Client: My target is ClpS, the bacterial adaptor of the ATP-dependent Clp protease, and my binder is a nanobody.

Target: MSTQTQEVLELEVVETLEKNIVVFNDEVNTFDHVIDTFVSILKHSEHQAEQCAWIIHTKGKCKVKNGTYEDLEPLCTAILDSGINAEIQ

Starting nanobody: QVQLQESGGGLVQAGGSLRLSCAASGSLSSFKIVGWYRQAPGKQRELLASIFSSGTTLYADSVKDRFTISRDNAKNTVYLQINSLKPEDTAVYYCNSSPETSWSRSNSYWGQGTQVTVSS

A model of the two together, with the target as the first chain:
């Protein structure tokens, strides 16, 4: 088995395991709370968090983090505990 | 109670450019997040670009290569530079401002709009 074949398989496995945290808009949170939550929990830059919060506000939802389910589950739980509506898709 | 006034629209040939302005007066606490929208006859109003008081910007995919939003806080004015205009860009262009304290759209303010007409 060549090294090239194993690298291709590893990339394909990573791509098929990719999930996303999706956050949904609501009428109760503030922009500041949402932005602070994305920076602290998801490690967004302030600009990235502002962009995501605006997309959720204007389009109803946004994918805010990709990763494996195992990596995303504790982050999604923390977002839910902060009062923000989210799920892994 | 912010008051918004758009300007800079007009008739332009395809391939041309315009700079739209959104000037704010009154209570400026609501001039923190500004979006530019457009609405063609019979169509829904669509978001084109947004800018935060921090300078963070966001663009709709349909215009990100041709439109540039910018902000002059000293003049309380937000600009939309619209380049490489096409006839399908013909619409009334509106600015909208929101306070950054509410994720709800109910606390936003609209200008009266400025007409952009692009001839072929």

What is the site like?

Consultant: It spans helices, loops and a little strand, mixing aromatic, polar and acidic residues. Every structure and outcome here is computed, not measured. Numbering is sequential along each chain and follows no antibody scheme.

Client: The starting nanobody has no reliable pose, so its Glu100, in CDR3, has no assignable contacts. How is predicted binding affected by Glu100Val?

Consultant: Negatively, though with neither pose settled, the comparison is tentative.

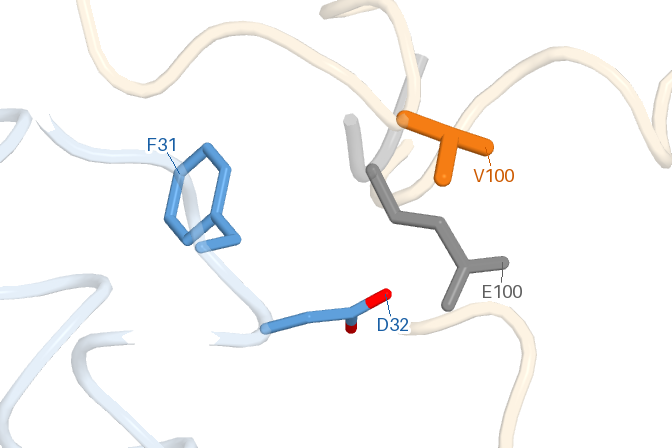
Glu100Val with target Phe31 and Asp32; the old side chain is gray, the new one orange and target residues blue. The close-ups each come from a single predicted structure, whose polar contacts are dashed; some don't hold up in repeat predictions, and the text doesn't count them.

Client: Is Ser54Gln, in CDR2, predicted to strengthen or weaken binding?

Consultant: To weaken it. The pose stays uncertain, so contacts offer no reason.

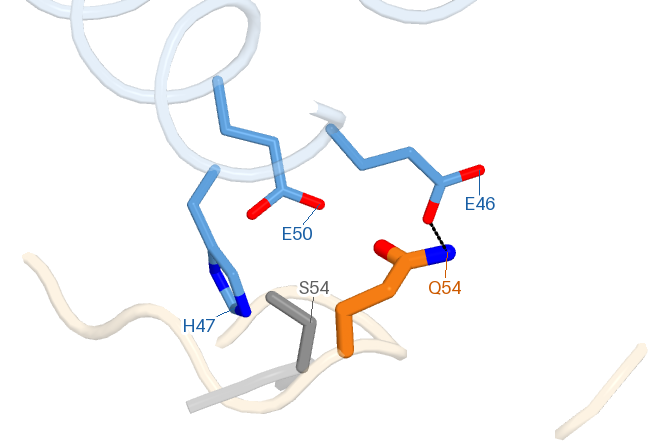
Ser54Gln with target Glu46, His47 and Glu50.

Client: True or false: Lys32Ala in CDR1, together with Glu100Val, strengthens predicted binding.

Consultant: False; it gets weaker, again without a dependable pose.

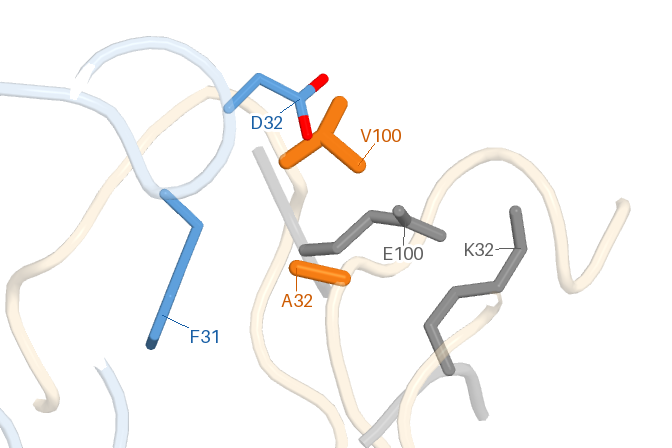
Lys32Ala and Glu100Val with target Phe31 and Asp32.

Client: How is modelled binding affected by Phe52Tyr, which adds a hydroxyl in CDR2?

Consultant: Negatively. The placement is too doubtful to say why.

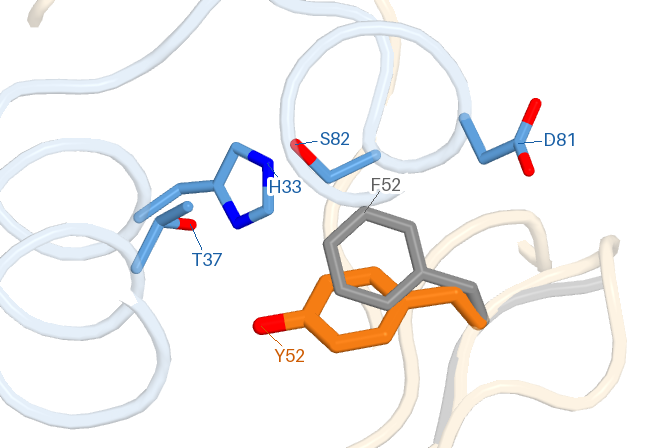
Phe52Tyr, with the old binder laid onto the new pose, and target His33, Thr37, Asp81 and Ser82.

Client: Is Thr56Ser, which removes a methyl in CDR2, expected to strengthen or weaken binding?

Consultant: To weaken it, with the same doubt about the pose. The starting design remains the incumbent, our best so far.

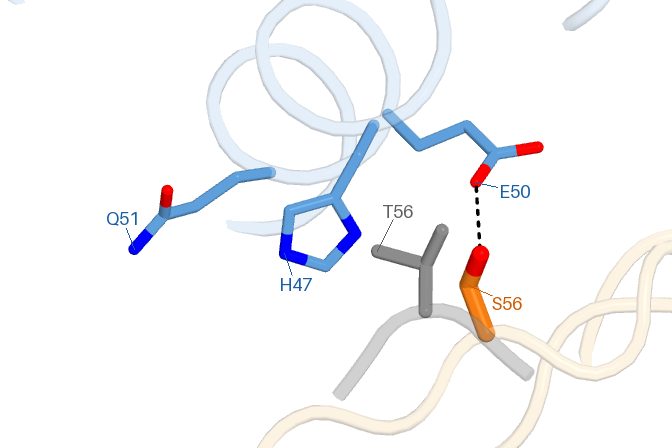
Thr56Ser with target His47, Glu50 and Gln51.

Client: True or false: Ile33Leu in CDR1, together with Glu100Val, strengthens predicted binding.

Consultant: True, it improves greatly, and both changes enter the incumbent. A credible pose appears, with binder Leu33 against target Phe31, Trp54 and His57, while Val100 just grazes target Thr30. Glu100Val alone loses, so Leu33 makes the difference here, perhaps because branching farther from the backbone fits that aromatic patch better. Whether it needs Val100 is untested.

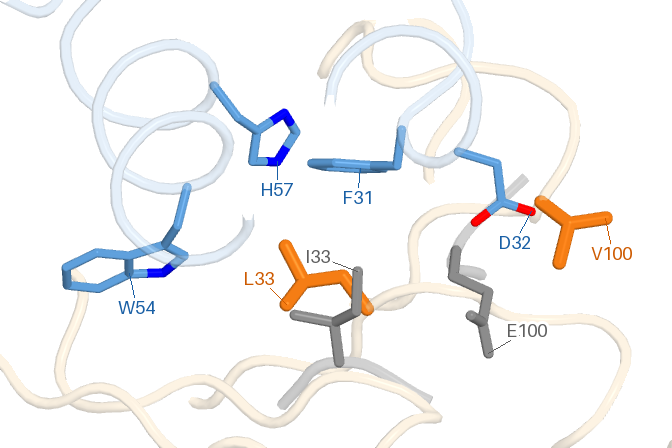
Ile33Leu and Glu100Val with target Phe31, Asp32, Trp54 and His57.

Client: In CDR3, Arg105 rests on target His57 and hydrogen-bonds to the backbone of target Thr58. How does Arg105Tyr affect predicted binding?

Consultant: Very negatively. Tyrosine keeps the His57 contact but loses the hydrogen bond. Arginine's long, flexible side chain probably reaches the backbone where a rigid ring cannot.

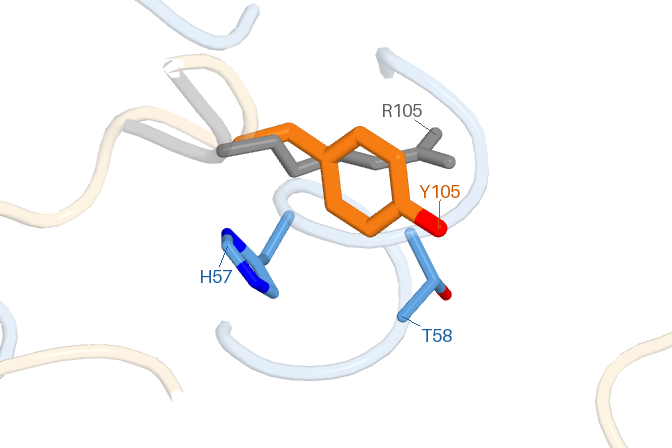
Arg105Tyr with target His57 and Thr58.

Client: Next to that arginine, Ser104 touches and hydrogen-bonds to target Glu27. Is Ser104Thr with Arg105His predicted to strengthen or weaken binding?

Consultant: To weaken it sharply, and the pose becomes unreliable. Disturbing two neighboring hydrogen bonds may unseat the loop, but the changes cannot be judged separately.

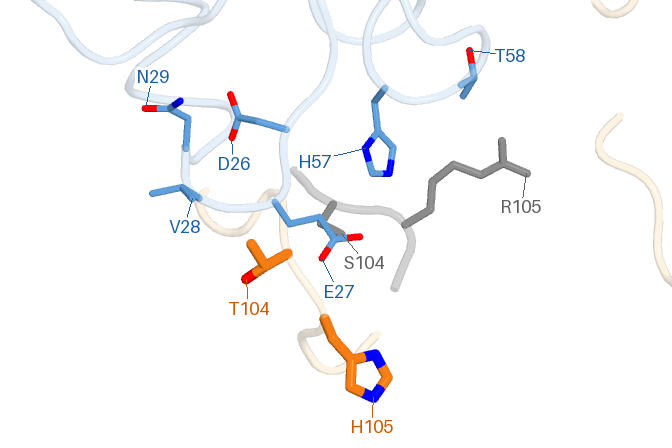
Ser104Thr and Arg105His with target Glu27, His57, Thr58 and nearby residues.

Client: Binder Leu33 sits on its three aromatic partners, and Tyr59 in CDR2 brushes target Trp54. True or false: Leu33Phe with Tyr59Phe strengthens computed binding.

Consultant: False; it gets weaker. Phe59 still brushes Trp54, but Phe33 keeps only target Phe31. Binder Lys32 trades its Phe31 contact and Asp32 salt bridge for bridges to target Asp36 and Glu46, plus a hydrogen bond from its backbone to Asp32. Binder Trp103 loses its hydrogen bond to target Asp26. The larger ring may shift the interface, though neither change is tested alone.

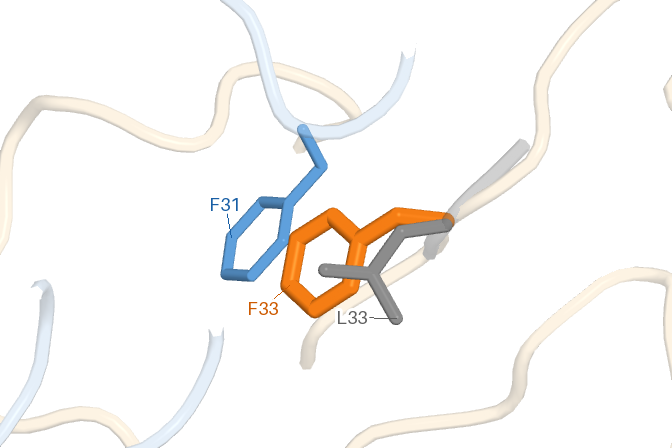
Leu33Phe, with the old binder laid onto the new pose, and target Phe31.

Client: Thr101 in CDR3 lightly touches target Asn29 and Thr30. How is predicted binding affected by Thr101Lys?

Consultant: It falls steeply. Lysine makes the same faint contacts, so they don't explain the drop.

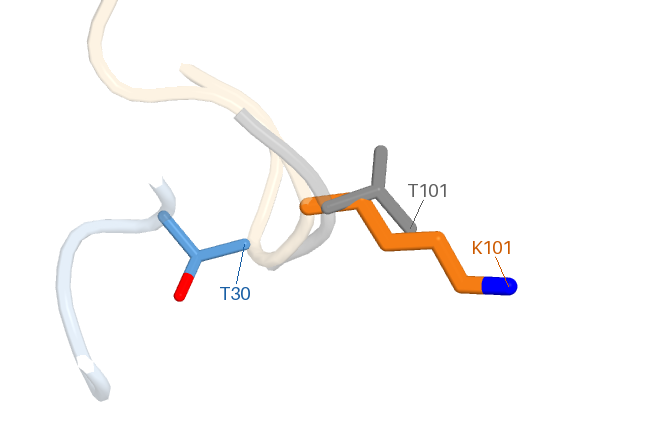
Thr101Lys with target Thr30.

Client: Its neighbor Ser102 skims target Glu27, Asn29, Thr30 and Phe31. Is Ser102Gln predicted to strengthen or weaken binding?

Consultant: To weaken it greatly. Glutamine gains a hydrogen bond to the Glu27 backbone, but binder Trp103 loses target Thr30 and picks up Ala53. The longer side chain may push the loop out of its better fit.

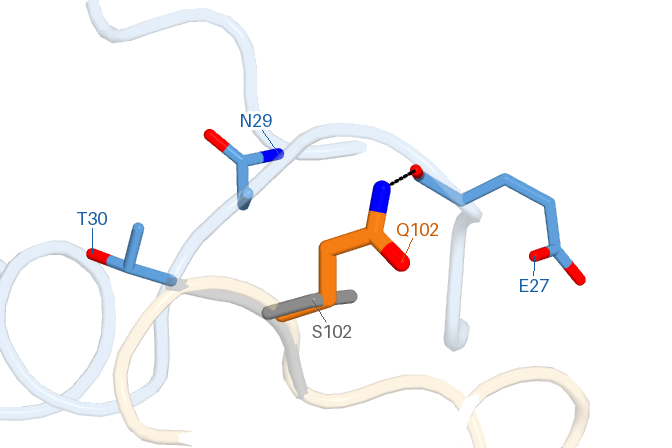
Ser102Gln with target Glu27, Asn29 and Thr30.

Client: Binder Phe52 now lies against target Phe31, Glu50 and Trp54. True or false: Phe52Tyr, with Ser102Asn at that lightly touching serine, strengthens predicted binding.

Consultant: False; it gets far weaker, and no trustworthy pose remains. Burying a hydroxyl could be costly, as could enlarging residue 102, but this design cannot separate them.

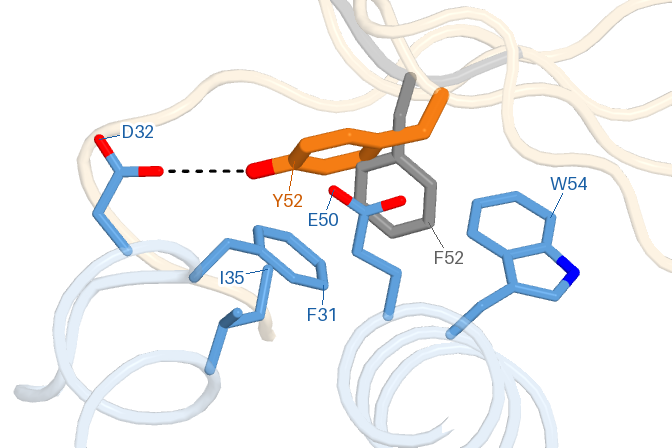
Phe52Tyr with target Phe31, Asp32, Ile35, Glu50 and Trp54.

Client: Leu58 in CDR2 leans on target Gln51 and Trp54, while binder Thr101 grazes Asn29 and Thr30. How is modelled binding affected by Leu58Ile with Thr101Asn?

Consultant: Very negatively. Ile58 keeps both partners and Asn101 settles against Thr30, but binder Leu47 loses target Thr58, and binder Trp103 loses Thr30. Those indirect losses may explain the result, and either change could cause them.

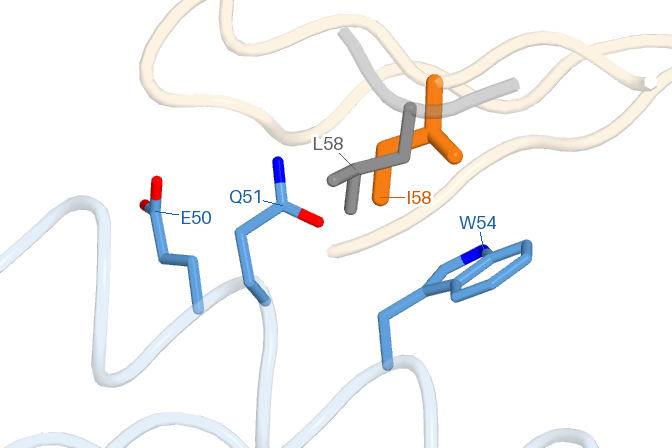
Leu58Ile with target Glu50, Gln51 and Trp54.

Client: Asn107 in CDR3 only just reaches target Glu27. Is Asn107His predicted to strengthen or weaken binding?

Consultant: To strengthen it, so His107 joins the incumbent. Its contact with Glu27 is equally marginal, leaving the gain unexplained.

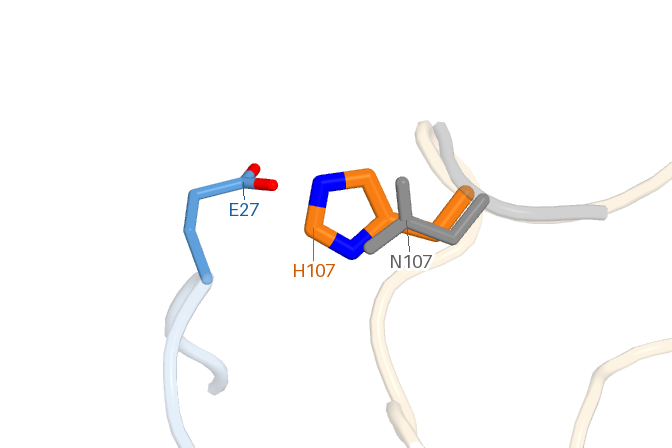
Asn107His with target Glu27.

Client: Ser108, also in CDR3, has no consistent target contact. True or false: Ser108Gln strengthens predicted binding.

Consultant: True, it improves, and the change is kept. Glutamine lies against target His57 and hydrogen-bonds to it, probably spanning a gap that serine is too short to cross.

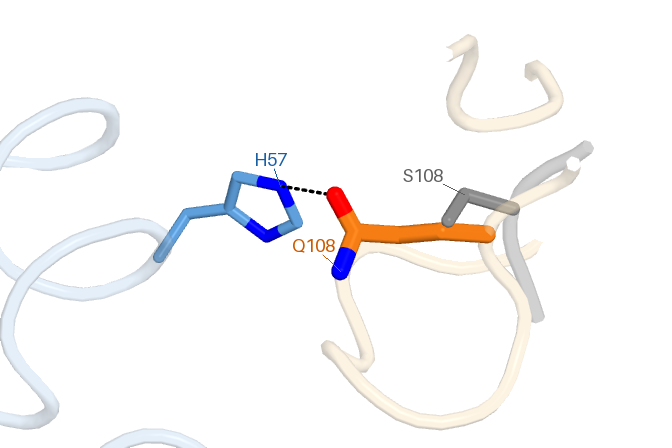
Ser108Gln with target His57.

Client: Binder Val100 grazes target Thr30, and Ser102 skims target Asn29, Thr30 and Phe31. How is predicted binding affected by Val100Ala with Ser102Asn?

Consultant: It drops sharply, so the incumbent stands. Ala100 faintly touches Thr30 and Phe31, and Asn102 hydrogen-bonds to the backbone of target Glu27, but binder Gln108 loses its bond to His57. As with Ser102Gln, a larger residue may distort the loop, although Val100Ala could contribute.

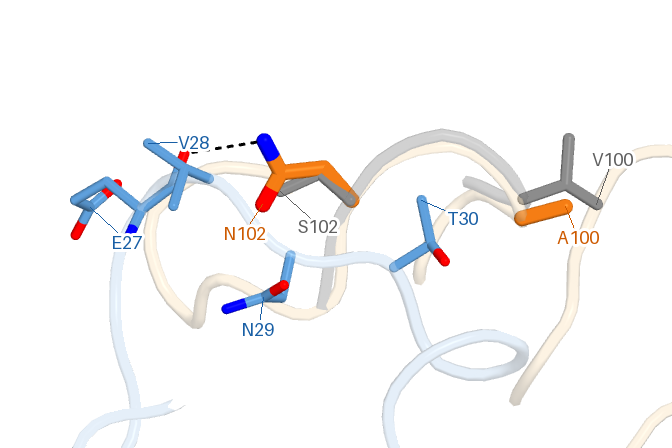
Val100Ala and Ser102Asn with target Glu27, Val28, Asn29 and Thr30.

Client: Which design is best overall?

Consultant: The one carrying Ile33Leu, Glu100Val, Asn107His and Ser108Gln. It is predicted to bind far better than the start, with a confidently modelled interface.

Final nanobody: QVQLQESGGGLVQAGGSLRLSCAASGSLSSFKLVGWYRQAPGKQRELLASIFSSGTTLYADSVKDRFTISRDNAKNTVYLQINSLKPEDTAVYYCNSSPVTSWSRSHQYWGQGTQVTVSS

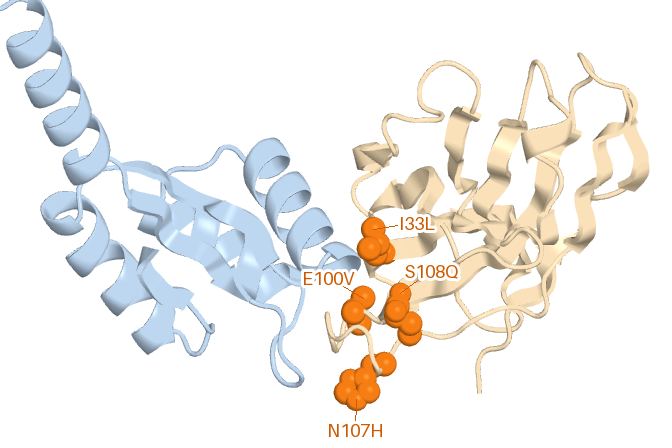
The final complex, with the target pale blue, the binder pale orange and side chains that differ from the start as orange spheres.

Client: So what does this target want from a binder?

Consultant: The predictions favor well-fitted hydrophobic side chains around target Phe31 and Trp54, supplied by binder Leu33, Phe52, Leu58 and framework Leu47. Polar partners accompany them: binder Lys32 forms a salt bridge with target Asp32, Ser50 hydrogen-bonds to target Trp54, and Ser54 and Thr56 to target Glu50.

In CDR3, they favor a large aromatic, Trp103, nestled among target Phe24, Phe31, Val34, Ile56 and the loop around Asn29. Small hydroxyls at binder 104 and 106 bond to target Glu27. Binder Ser98, Arg105 and Gln108 hydrogen-bond to target His57, with arginine now reaching that residue's backbone. Histidine is preferred to asparagine at binder 107, for unclear reasons.

They disfavor tyrosine at binder 105, lysine at 101 and glutamine at 102. Phenylalanine at 33 and asparagine at 102 are suspect, though tried only in pairs, and both designs with tyrosine at 52 lose. Above all, they argue against gaining one new contact at the cost of neighboring ones.